Biochemist: Which face of the DUF167 domain-containing protein from Thiorhodospira sibirica does this antibody cover? Here are the two partners, each chain numbered straight through from its first residue.
Target: MNPNSTATAATPLPPFLVSRDAQMLLYIRVQPRASRDKIAGRFGERLKICITAPPVDGAANEHLLCFIARHCKVARRDVALLQGNSSRDKTIALPVTADFSALLAFA
Starting antibody, heavy and light chains: VH: QVQLQQWGAGLLKPSETLSLTCAVYGVSVTRRSLYWIRQPPGKGLEWIGEILGNGITFYNPSLKSRVTISVDTSKNQFSLKLSSVTAADTAVYYCARSKPVKTPSGVIALGIWGQGTMVTVSS VL: DIQMTQSPSSLSASVGDRVTITCRASQSIGIRLNWYQQKPGKAPKLLIYAADRLQSGVPSRFSGSGSGTDFTLTISSLQPEDFATYYCQQTLQIQSTFGQGTKLEIK

Folding the sequences together gives this model.
């Protein structure tokens, strides 16, 4: 990004993305055992994400974090599950340097 | 240089509300995440909660019903309120501020701490 | 909750000794581990962040290592001013947790 460029037309972040220091928090609703992996759109203040993995906490969570890492173009180790280990409502941490375009398509 | 200075009443009776204030010097109070941490006498550190620059808060689930963290941008201060105190709330309370961290993992680290306030809840 | 267990709970050492303190997480936290030093009557002071990154102003005799569940703080040549209690902290979850502390006494 050009440091001298000003992006004065930026809209506020959608409710499912929250800046926290050097992290971006992603608020999601997970639907496991879906027919395919996809970003399904807004679900209230969360982003609904469908994953094919069975609803086994460790397996479903790992599948989800890999899906998010791929779509945001970051290494898996840079994606962290902050809250919701056993819940469909999850909070994910991403670096602020991630590519958020796939998520922002649903803003 | 960034500094935190905290104050508040140090002696409370059961059922009262603990109220502490932390002033942020050298940088805007909204610039980075801010924290309250406590340490009971002779024990370790316990995370109470966090407030972000946009006002979003996160609280320790064991305290969530009783804790409020807020910011006063006009005074560059943030505060802790803990209602319905008991002897179990006796501790040194610290405010703290995150440091800039440029690791790919987005680690949060508490780089600057207030001096601490001893709060004693009488029995 | 992620529980953090430190070992030993206390130790005594002489000036010049190499000192090692360990911290174990109840589940993997990657490198999301900080170390703090606390002297009597004082606030904690950040020493190491992200498992192995030295905080500015901290002497190079302090180092950190580890990832996943097992972490180590090392003081390569103990100095008299290193008398303190040391705490680890996980920052994977929003509700971070600290180890119970290791008290280091200088003979």
């Amino acid at each position: 990004m050009n440091p001298n460029s000003t992006a004065t037309a930026a809209t506020p972040l959608p409710p499912f993305l929250v800046s926290r220091d050097a992290q971006m928090l992603l608020y999601i609703r997970v639907q496991p055992r879906a027919s395919r992996d996809k970003i399904a759109g807004r679900f209230g203040e969360r982003l609904k994400i469908c994953i094919t993995a069975p609803p086994v906490d460790g397996a479903a969570n790992e599948h989800l974090l890999c899906f998010i890492a791929r779509h945001c173009k970051v290494a898996r180790r840079d994606v962290a599950l902050l809250q919701g280990n056993s819940s469909r409502d999850k909070t994910i941490a991403l670096p602020v340097t991630a590519d958020f375009s796939a998520l922002l398509a649903f803003a | 240089q960034v500094q935190l200075q905290q104050w508040g009443a140090g002696l409370l009776k059961p059922s009262e509300t603990l109220s502490l204030t932390c002033a942020v010097y050298g940088v805007s109070v909204t610039r980075r995440s801010l924290y309250w941490i406590r340490q009971p006498p002779g024990k370790g550190l316990e995370w109470i909660g966090e407030i972000l620059g946009n006002g979003i808060t996160f609280y320790n689930p064991s305290l969530k019903s009783r804790v409020t963290i807020s910011v006063d941008t006009s005074k560059n201060q943030f505060s802790l309120k803990l209602s319905s105190v008991t002897a179990a709330d006796t501790a040194v309370y610290y405010c703290a501020r995150s440091k800039p961290v440029k690791t790919p993992s987005g680690v949060i680290a508490l780089g600057i701490w207030g001096q601490g306030t001893m709060v004693t809840v009488s029995s | 909750d992620i529980q953090m267990t430190q070992s030993p709970s206390s130790l005594s050492a002489s000036v010049g000794d190499r000192v090692t303190i360990t911290c174990r997480a109840s589940q993997s936290i990657g490198i999301r581990l900080n170390w703090y030093q606390q002297k009597p009557g004082k606030a904690p002071k950040l020493l190491i962040y992200a498992a192995d990154r030295l905080q500015s102003g901290v002497p190079s005799r302090f180092s950190g290592s580890g990832s996943g569940t097992d972490f180590t703080l090392t003081i390569s040549s103990l100095q008299p001013e290193d008398f303190a209690t040391y705490y680890c902290q996980q920052t994977l979850q929003i509700q971070s947790t600290f180890g119970q502390g290791t008290k280091l006494e200088i003979k």

Structural biologist: It covers two neighboring stretches, mostly strand. The heavy chain spans target Val18, Arg20, Asp21, Gln23 and Leu25, a mix of greasy side chains and opposite charges. The light chain sits over target Arg77, at a helix, and Leu82 and Gln83, on a strand. Everything we discuss, structures and rankings alike, is computed; nobody has measured any of it at the bench.

Biochemist: Start with heavy Ser33, in CDR-H1. It hydrogen-bonds target Asp21 through both its backbone and its side chain. What does serine 33 to glutamate do?

Structural biologist: The mutant underperforms the baseline in silico by a wide margin, so the starting design stays. The model can't place the complex reliably, which leaves no new contacts to read. Probably a bulkier, negatively charged side chain is a poor neighbor for acidic Asp21.

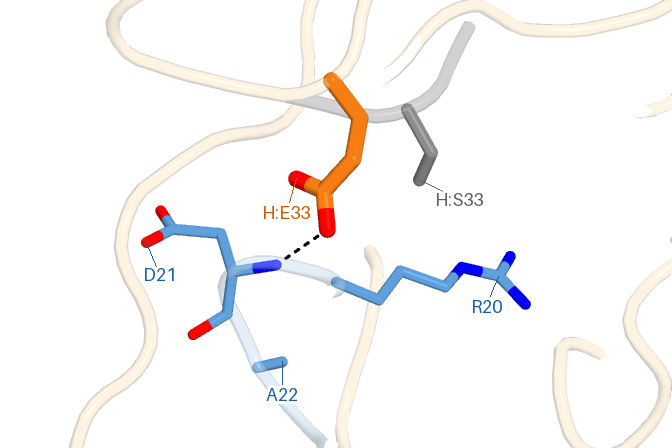
Heavy-chain serine 33 to glutamate, with the old side chain in gray, the new one in orange and target Arg20, Asp21 and Ala22 in blue. Each close-up shows one of several predicted models, with close polar atoms joined by dashes; only those that persist from model to model count as bonds in the text.

Biochemist: Now the light chain. Ile94, in CDR-L3, rests against target Leu82 and Gln83. The mutation is isoleucine 94 to lysine.

Structural biologist: Another large predicted loss, and the baseline is unchanged. Again the modelled complex is too uncertain to show what the lysine touches. A likely reason is that a charged side chain gives up the greasy contact with Leu82.

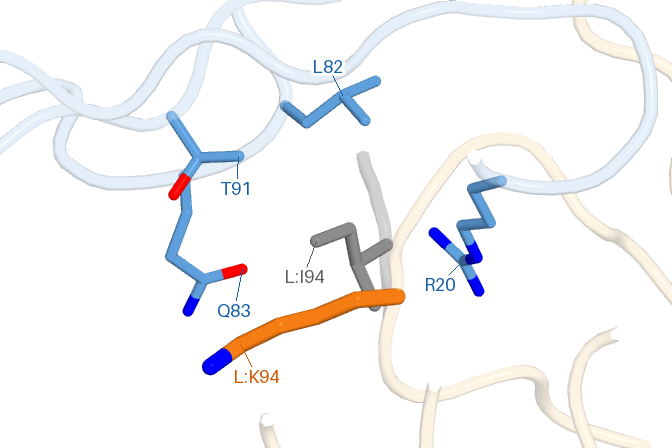
Light-chain isoleucine 94 to lysine, near target Arg20, Leu82, Gln83 and Thr91.

Biochemist: Heavy Arg32 is next to Ser33 in CDR-H1, and makes only slight contact with target Asp21. What happens with arginine 32 to glycine?

Structural biologist: In silico it falls far behind the baseline, which we keep. There is no dependable placement here either. Glycine has no side chain, so my inference is that a useful positive charge near Asp21 disappears.

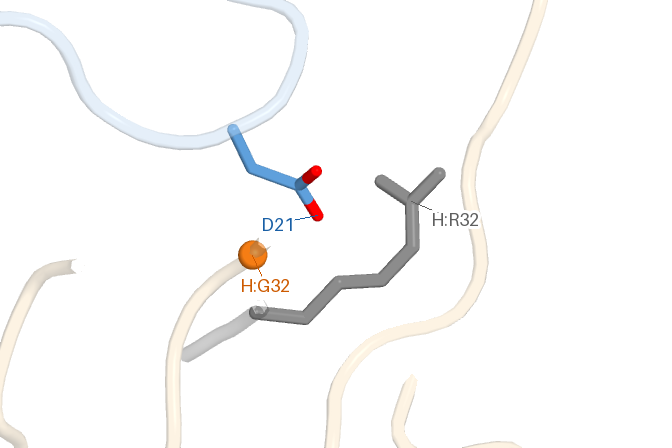
Heavy-chain arginine 32 to glycine, near target Asp21.

Biochemist: The next mutant carries two CDR-H2 mutations: glutamate 50 to serine and phenylalanine 58 to leucine, both heavy. Glu50 forms a salt bridge with target Arg20, and Phe58 lies against target Leu25.

Structural biologist: The pair underperforms heavily in silico, and neither mutation is carried forward. The predicted complex is unreliable, so neither new residue has contacts we can trust. Serine can't carry the charge that pairs with Arg20, which may explain much of the loss, but this mutant alone can't divide the blame.

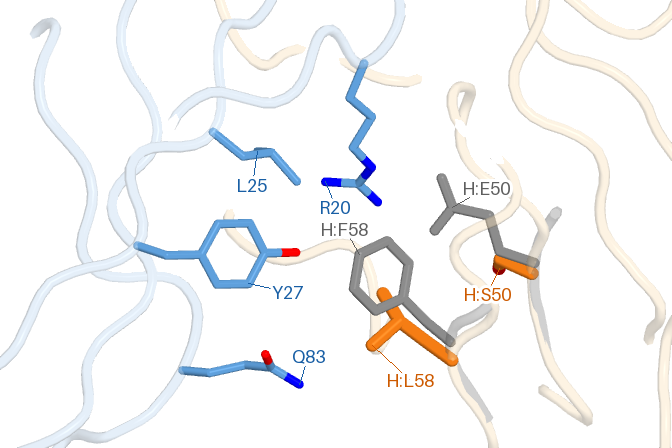
Heavy-chain glutamate 50 to serine and phenylalanine 58 to leucine, laid onto the earlier design's pose, near target Arg20, Leu25, Tyr27 and Gln83.

Biochemist: Back to light Ile94 and its contacts with target Leu82 and Gln83. This time it's isoleucine 94 to glutamate, a negative charge rather than a positive one.

Structural biologist: The baseline holds, because this mutant also ranks far below it in silico. The model gives no trustworthy view of the glutamate. Since either sign of charge is predicted to hurt, the likelier problem is charge itself where a greasy side chain used to sit.

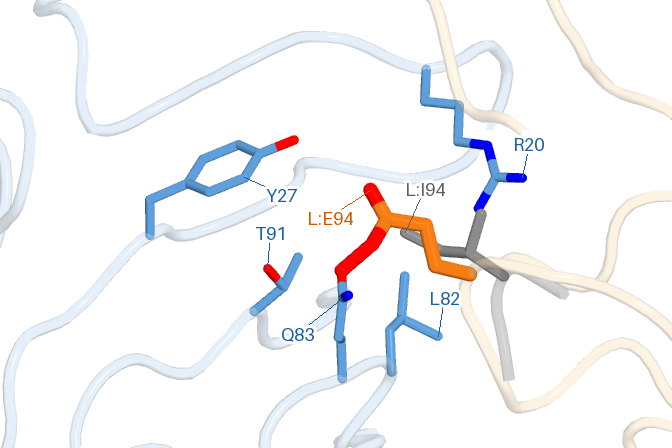
Light-chain isoleucine 94 to glutamate, near target Arg20, Tyr27, Leu82, Gln83 and Thr91.

Biochemist: Heavy Leu52, in CDR-H2, lies against target Arg20. Consider leucine 52 to tryptophan.

Structural biologist: That one is predicted to be much worse, and Leu52 stays. The new contacts can't be read with any confidence. Tryptophan is far larger than leucine, so it may simply not fit in the space available.

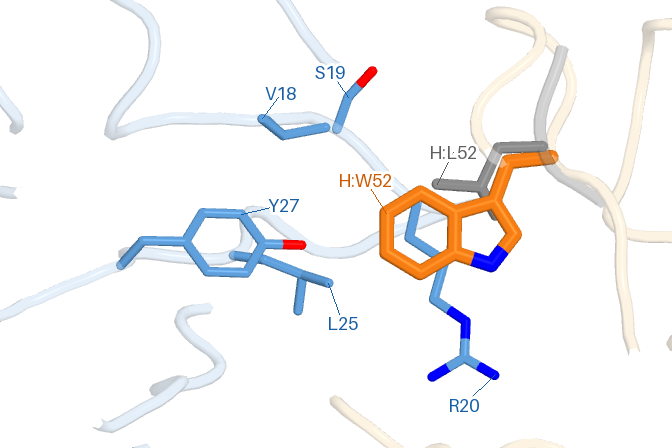
Heavy-chain leucine 52 to tryptophan, near target Val18, Ser19, Arg20, Leu25 and Tyr27.

Biochemist: Return to heavy Ser33, with its two kinds of hydrogen bond to target Asp21. What about serine 33 to arginine, which at least has the opposite charge to Asp21?

Structural biologist: It still underperforms the baseline by a large margin in silico, so serine remains. No reliable pose emerges. Favorable charge doesn't rescue the position, which suggests that size matters: arginine, like glutamate, is much bigger than serine.

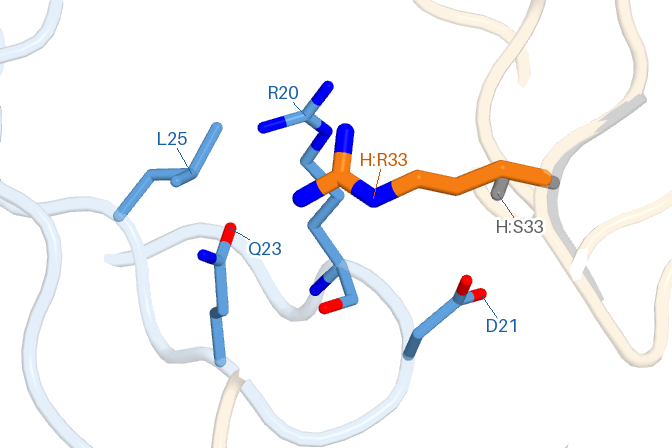
Heavy-chain serine 33 to arginine, laid onto the earlier design's pose, near target Arg20, Asp21, Gln23 and Leu25.

Biochemist: Take heavy Phe58 by itself, the CDR-H2 residue against target Leu25. The mutation is phenylalanine 58 to arginine.

Structural biologist: It underperforms in silico, clearly though not drastically, and the baseline keeps its phenylalanine. Here we can see the new contacts: Arg58 hydrogen-bonds target Tyr27, and heavy Ser105 now touches target Ala93 and Leu94. Those gains apparently don't repay the lost aromatic contact with Leu25.

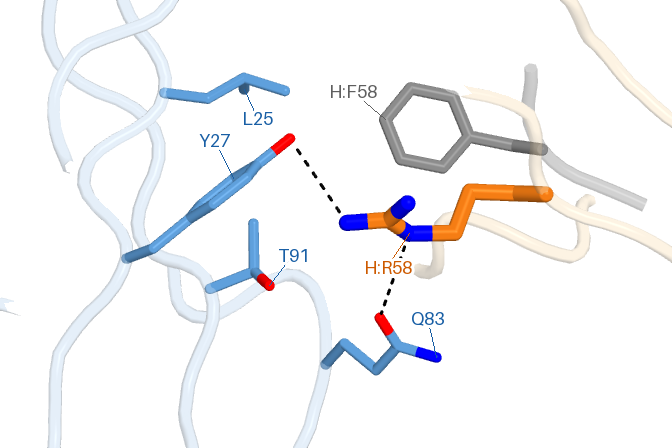
Heavy-chain phenylalanine 58 to arginine, near target Leu25, Tyr27, Gln83 and Thr91.

Biochemist: Light Arg32, in CDR-L1, uses its side chain to hydrogen-bond the backbone of target Arg77. How does arginine 32 to leucine fare?

Structural biologist: It ranks plainly below the baseline in silico and is dropped. The pose is too uncertain to say where Leu32 goes. Leucine's side chain can't hydrogen-bond, so the link to Arg77 would have to go.

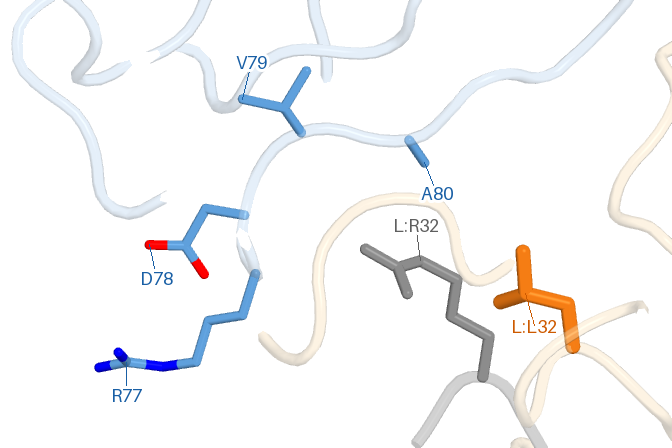
Light-chain arginine 32 to leucine, near target Arg77, Asp78, Val79 and Ala80.

Biochemist: Now heavy Glu50 alone, the salt-bridge partner of target Arg20: glutamate 50 to threonine.

Structural biologist: A large predicted loss, with the baseline kept and no dependable contacts for Thr50. Threonine is uncharged, so the salt bridge can't form. This shows that changing Glu50 can be costly without any change at Phe58, though it doesn't tell us what leucine 58 contributed to the earlier pair.

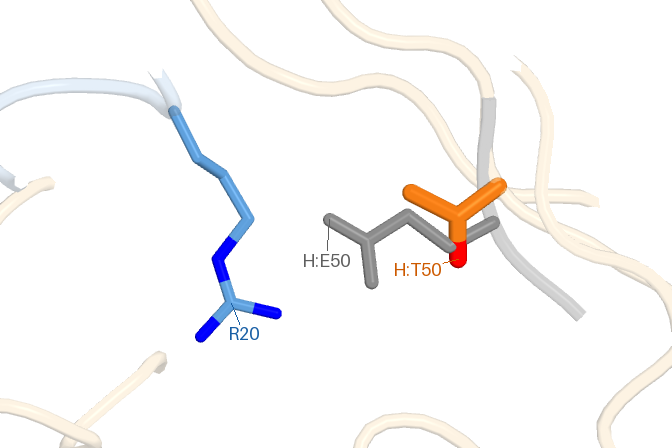
Heavy-chain glutamate 50 to threonine, near target Arg20.

Biochemist: And heavy Leu52 again, lying against target Arg20, but with a modest trim: leucine 52 to valine.

Structural biologist: This mutant underperforms in silico by a plain margin, so leucine stays. Val52 still rests against Arg20, meaning the listed contact survives. The smaller side chain probably covers Arg20 less fully.

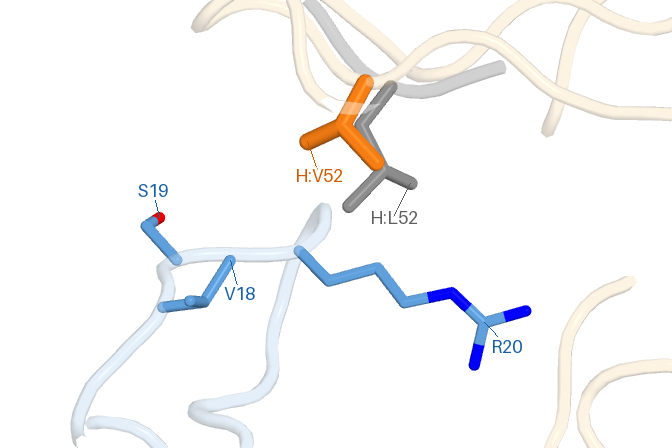
Heavy-chain leucine 52 to valine, near target Val18, Ser19 and Arg20.

Biochemist: One uncharged option at heavy Ser33, where the hydrogen bonds to target Asp21 are made, is serine 33 to leucine.

Structural biologist: In silico it drops far below the baseline, which doesn't change. The model offers no firm pose. Leucine is bulkier than serine and lacks its hydroxyl, and the loss of a small, hydroxyl-bearing side chain is common to all three replacements.

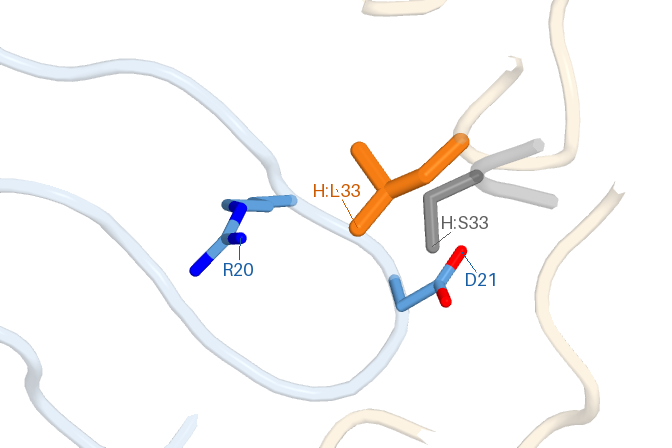
Heavy-chain serine 33 to leucine, near target Arg20 and Asp21.

Biochemist: Here is another double mutant: heavy glycine 106 to asparagine, in CDR-H3, with light isoleucine 94 to leucine. Gly106 makes a backbone hydrogen bond to target Gln23, and Ile94 touches target Leu82 and Gln83.

Structural biologist: The pair outperforms the baseline in silico, and both mutations are carried forward. Asn106 keeps the backbone bond to Gln23 and adds contacts with target Ala22 and Pro95. Leu94 keeps its predecessor's contacts, while light Leu92 now reaches target Ala80. Asparagine has a side chain where glycine has none, which may help, but the two mutations were never separated, so neither gets the credit.

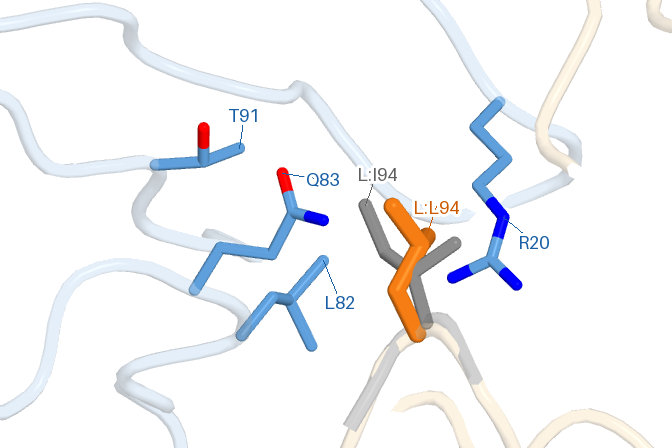
Light-chain isoleucine 94 to leucine, near target Arg20, Leu82, Gln83 and Thr91.

Biochemist: On that new baseline, light Gln93 in CDR-L3 only grazes target Leu82. The mutation is glutamine 93 to arginine.

Structural biologist: It outperforms in silico, and Arg93 joins the baseline. Its side chain now hydrogen-bonds the backbone of target Leu81. Arginine is longer than glutamine, which plausibly lets it reach that partner.

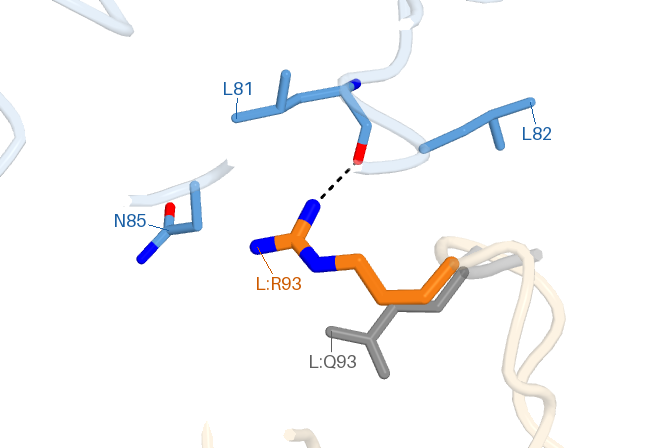
Light-chain glutamine 93 to arginine, near target Leu81, Leu82 and Asn85.

Biochemist: Light Arg32 still hydrogen-bonds the backbone of target Arg77. What about arginine 32 to glutamine, which stays polar?

Structural biologist: It underperforms badly in silico, so Arg32 is retained. Gln32 holds no lasting contact with the target. Elsewhere, heavy Asn106 loses target Pro95, and heavy Ile108 lets go of target Arg20 and Gln23 while touching Asp21. Polarity alone seems insufficient; glutamine is shorter than arginine and uncharged.

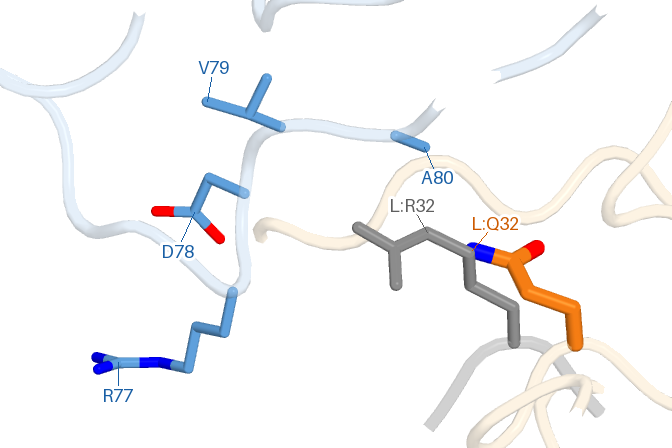
Light-chain arginine 32 to glutamine, near target Arg77, Asp78, Val79 and Ala80.

Biochemist: Heavy Lys99, in CDR-H3, has no lasting contact with the target at all. Consider lysine 99 to leucine.

Structural biologist: This mutant outperforms the baseline in silico and replaces it. Leu99 doesn't touch the target steadily either. The changes are elsewhere: heavy Arg32 now forms a salt bridge with target Asp21, and heavy Ile108 also meets Asp21. The contacts don't show how leucine 99 would bring that about, so the cause stays open.

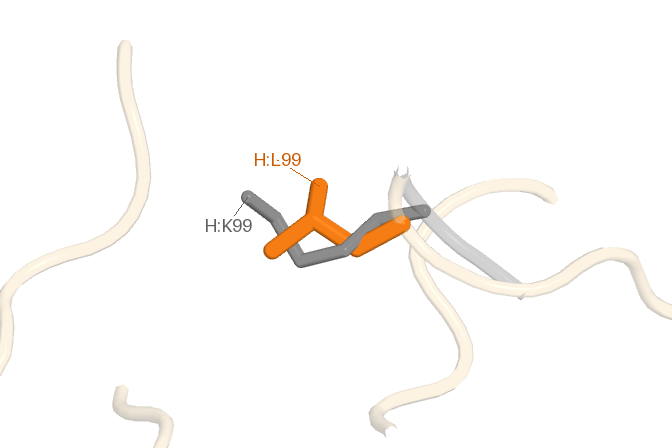
Heavy-chain lysine 99 to leucine, with no target residue close enough to be drawn.

Biochemist: So which design comes out on top overall?

Structural biologist: That latest mutant. It combines asparagine 106 and leucine 99 in the heavy chain with leucine 94 and arginine 93 in the light chain, and it outperforms the starting design by a large margin in silico.
Final antibody, heavy and light chains: VH: QVQLQQWGAGLLKPSETLSLTCAVYGVSVTRRSLYWIRQPPGKGLEWIGEILGNGITFYNPSLKSRVTISVDTSKNQFSLKLSSVTAADTAVYYCARSLPVKTPSNVIALGIWGQGTMVTVSS VL: DIQMTQSPSSLSASVGDRVTITCRASQSIGIRLNWYQQKPGKAPKLLIYAADRLQSGVPSRFSGSGSGTDFTLTISSLQPEDFATYYCQQTLRLQSTFGQGTKLEIK

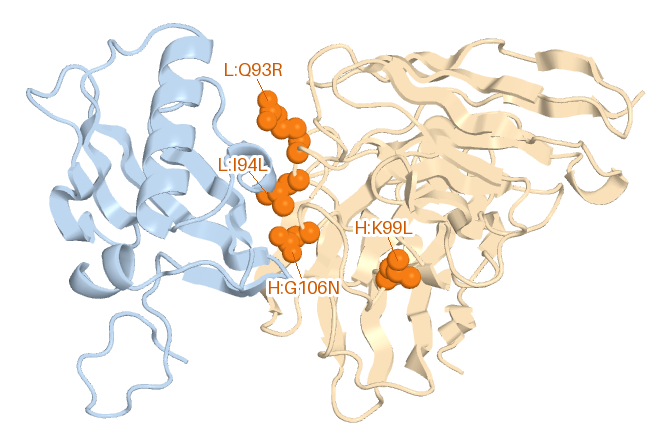
The whole final complex, with the target in pale blue, the antibody in pale orange and the side chains that differ from the start as orange spheres.

Biochemist: What, then, does this target want from a binder?

Structural biologist: Around target Arg20 and Asp21, the predictions favor matched charges and close fit. Heavy position 50 wants glutamate to pair with Arg20; both uncharged replacements fared badly, though one came alongside a second mutation. Heavy 33 wants a small serine beside Asp21, and heavy 32 an arginine rather than glycine. Heavy 52 favors leucine, with valine too small and tryptophan probably too large.

Biochemist: And the rest of the surface?

Structural biologist: Heavy 58 favors phenylalanine against Leu25 over arginine; leucine there remains unresolved. Light 94 should stay greasy against Leu82 and Gln83, with no charge of either sign. Light 32 and 93 both favor arginine, whose side chains hydrogen-bond the target's backbone at Arg77 and Leu81. Asparagine at heavy 106 and leucine at light 94 are favored as a pair, their separate shares unknown. Leucine at heavy 99 is favored too, but for a reason the contacts don't reveal.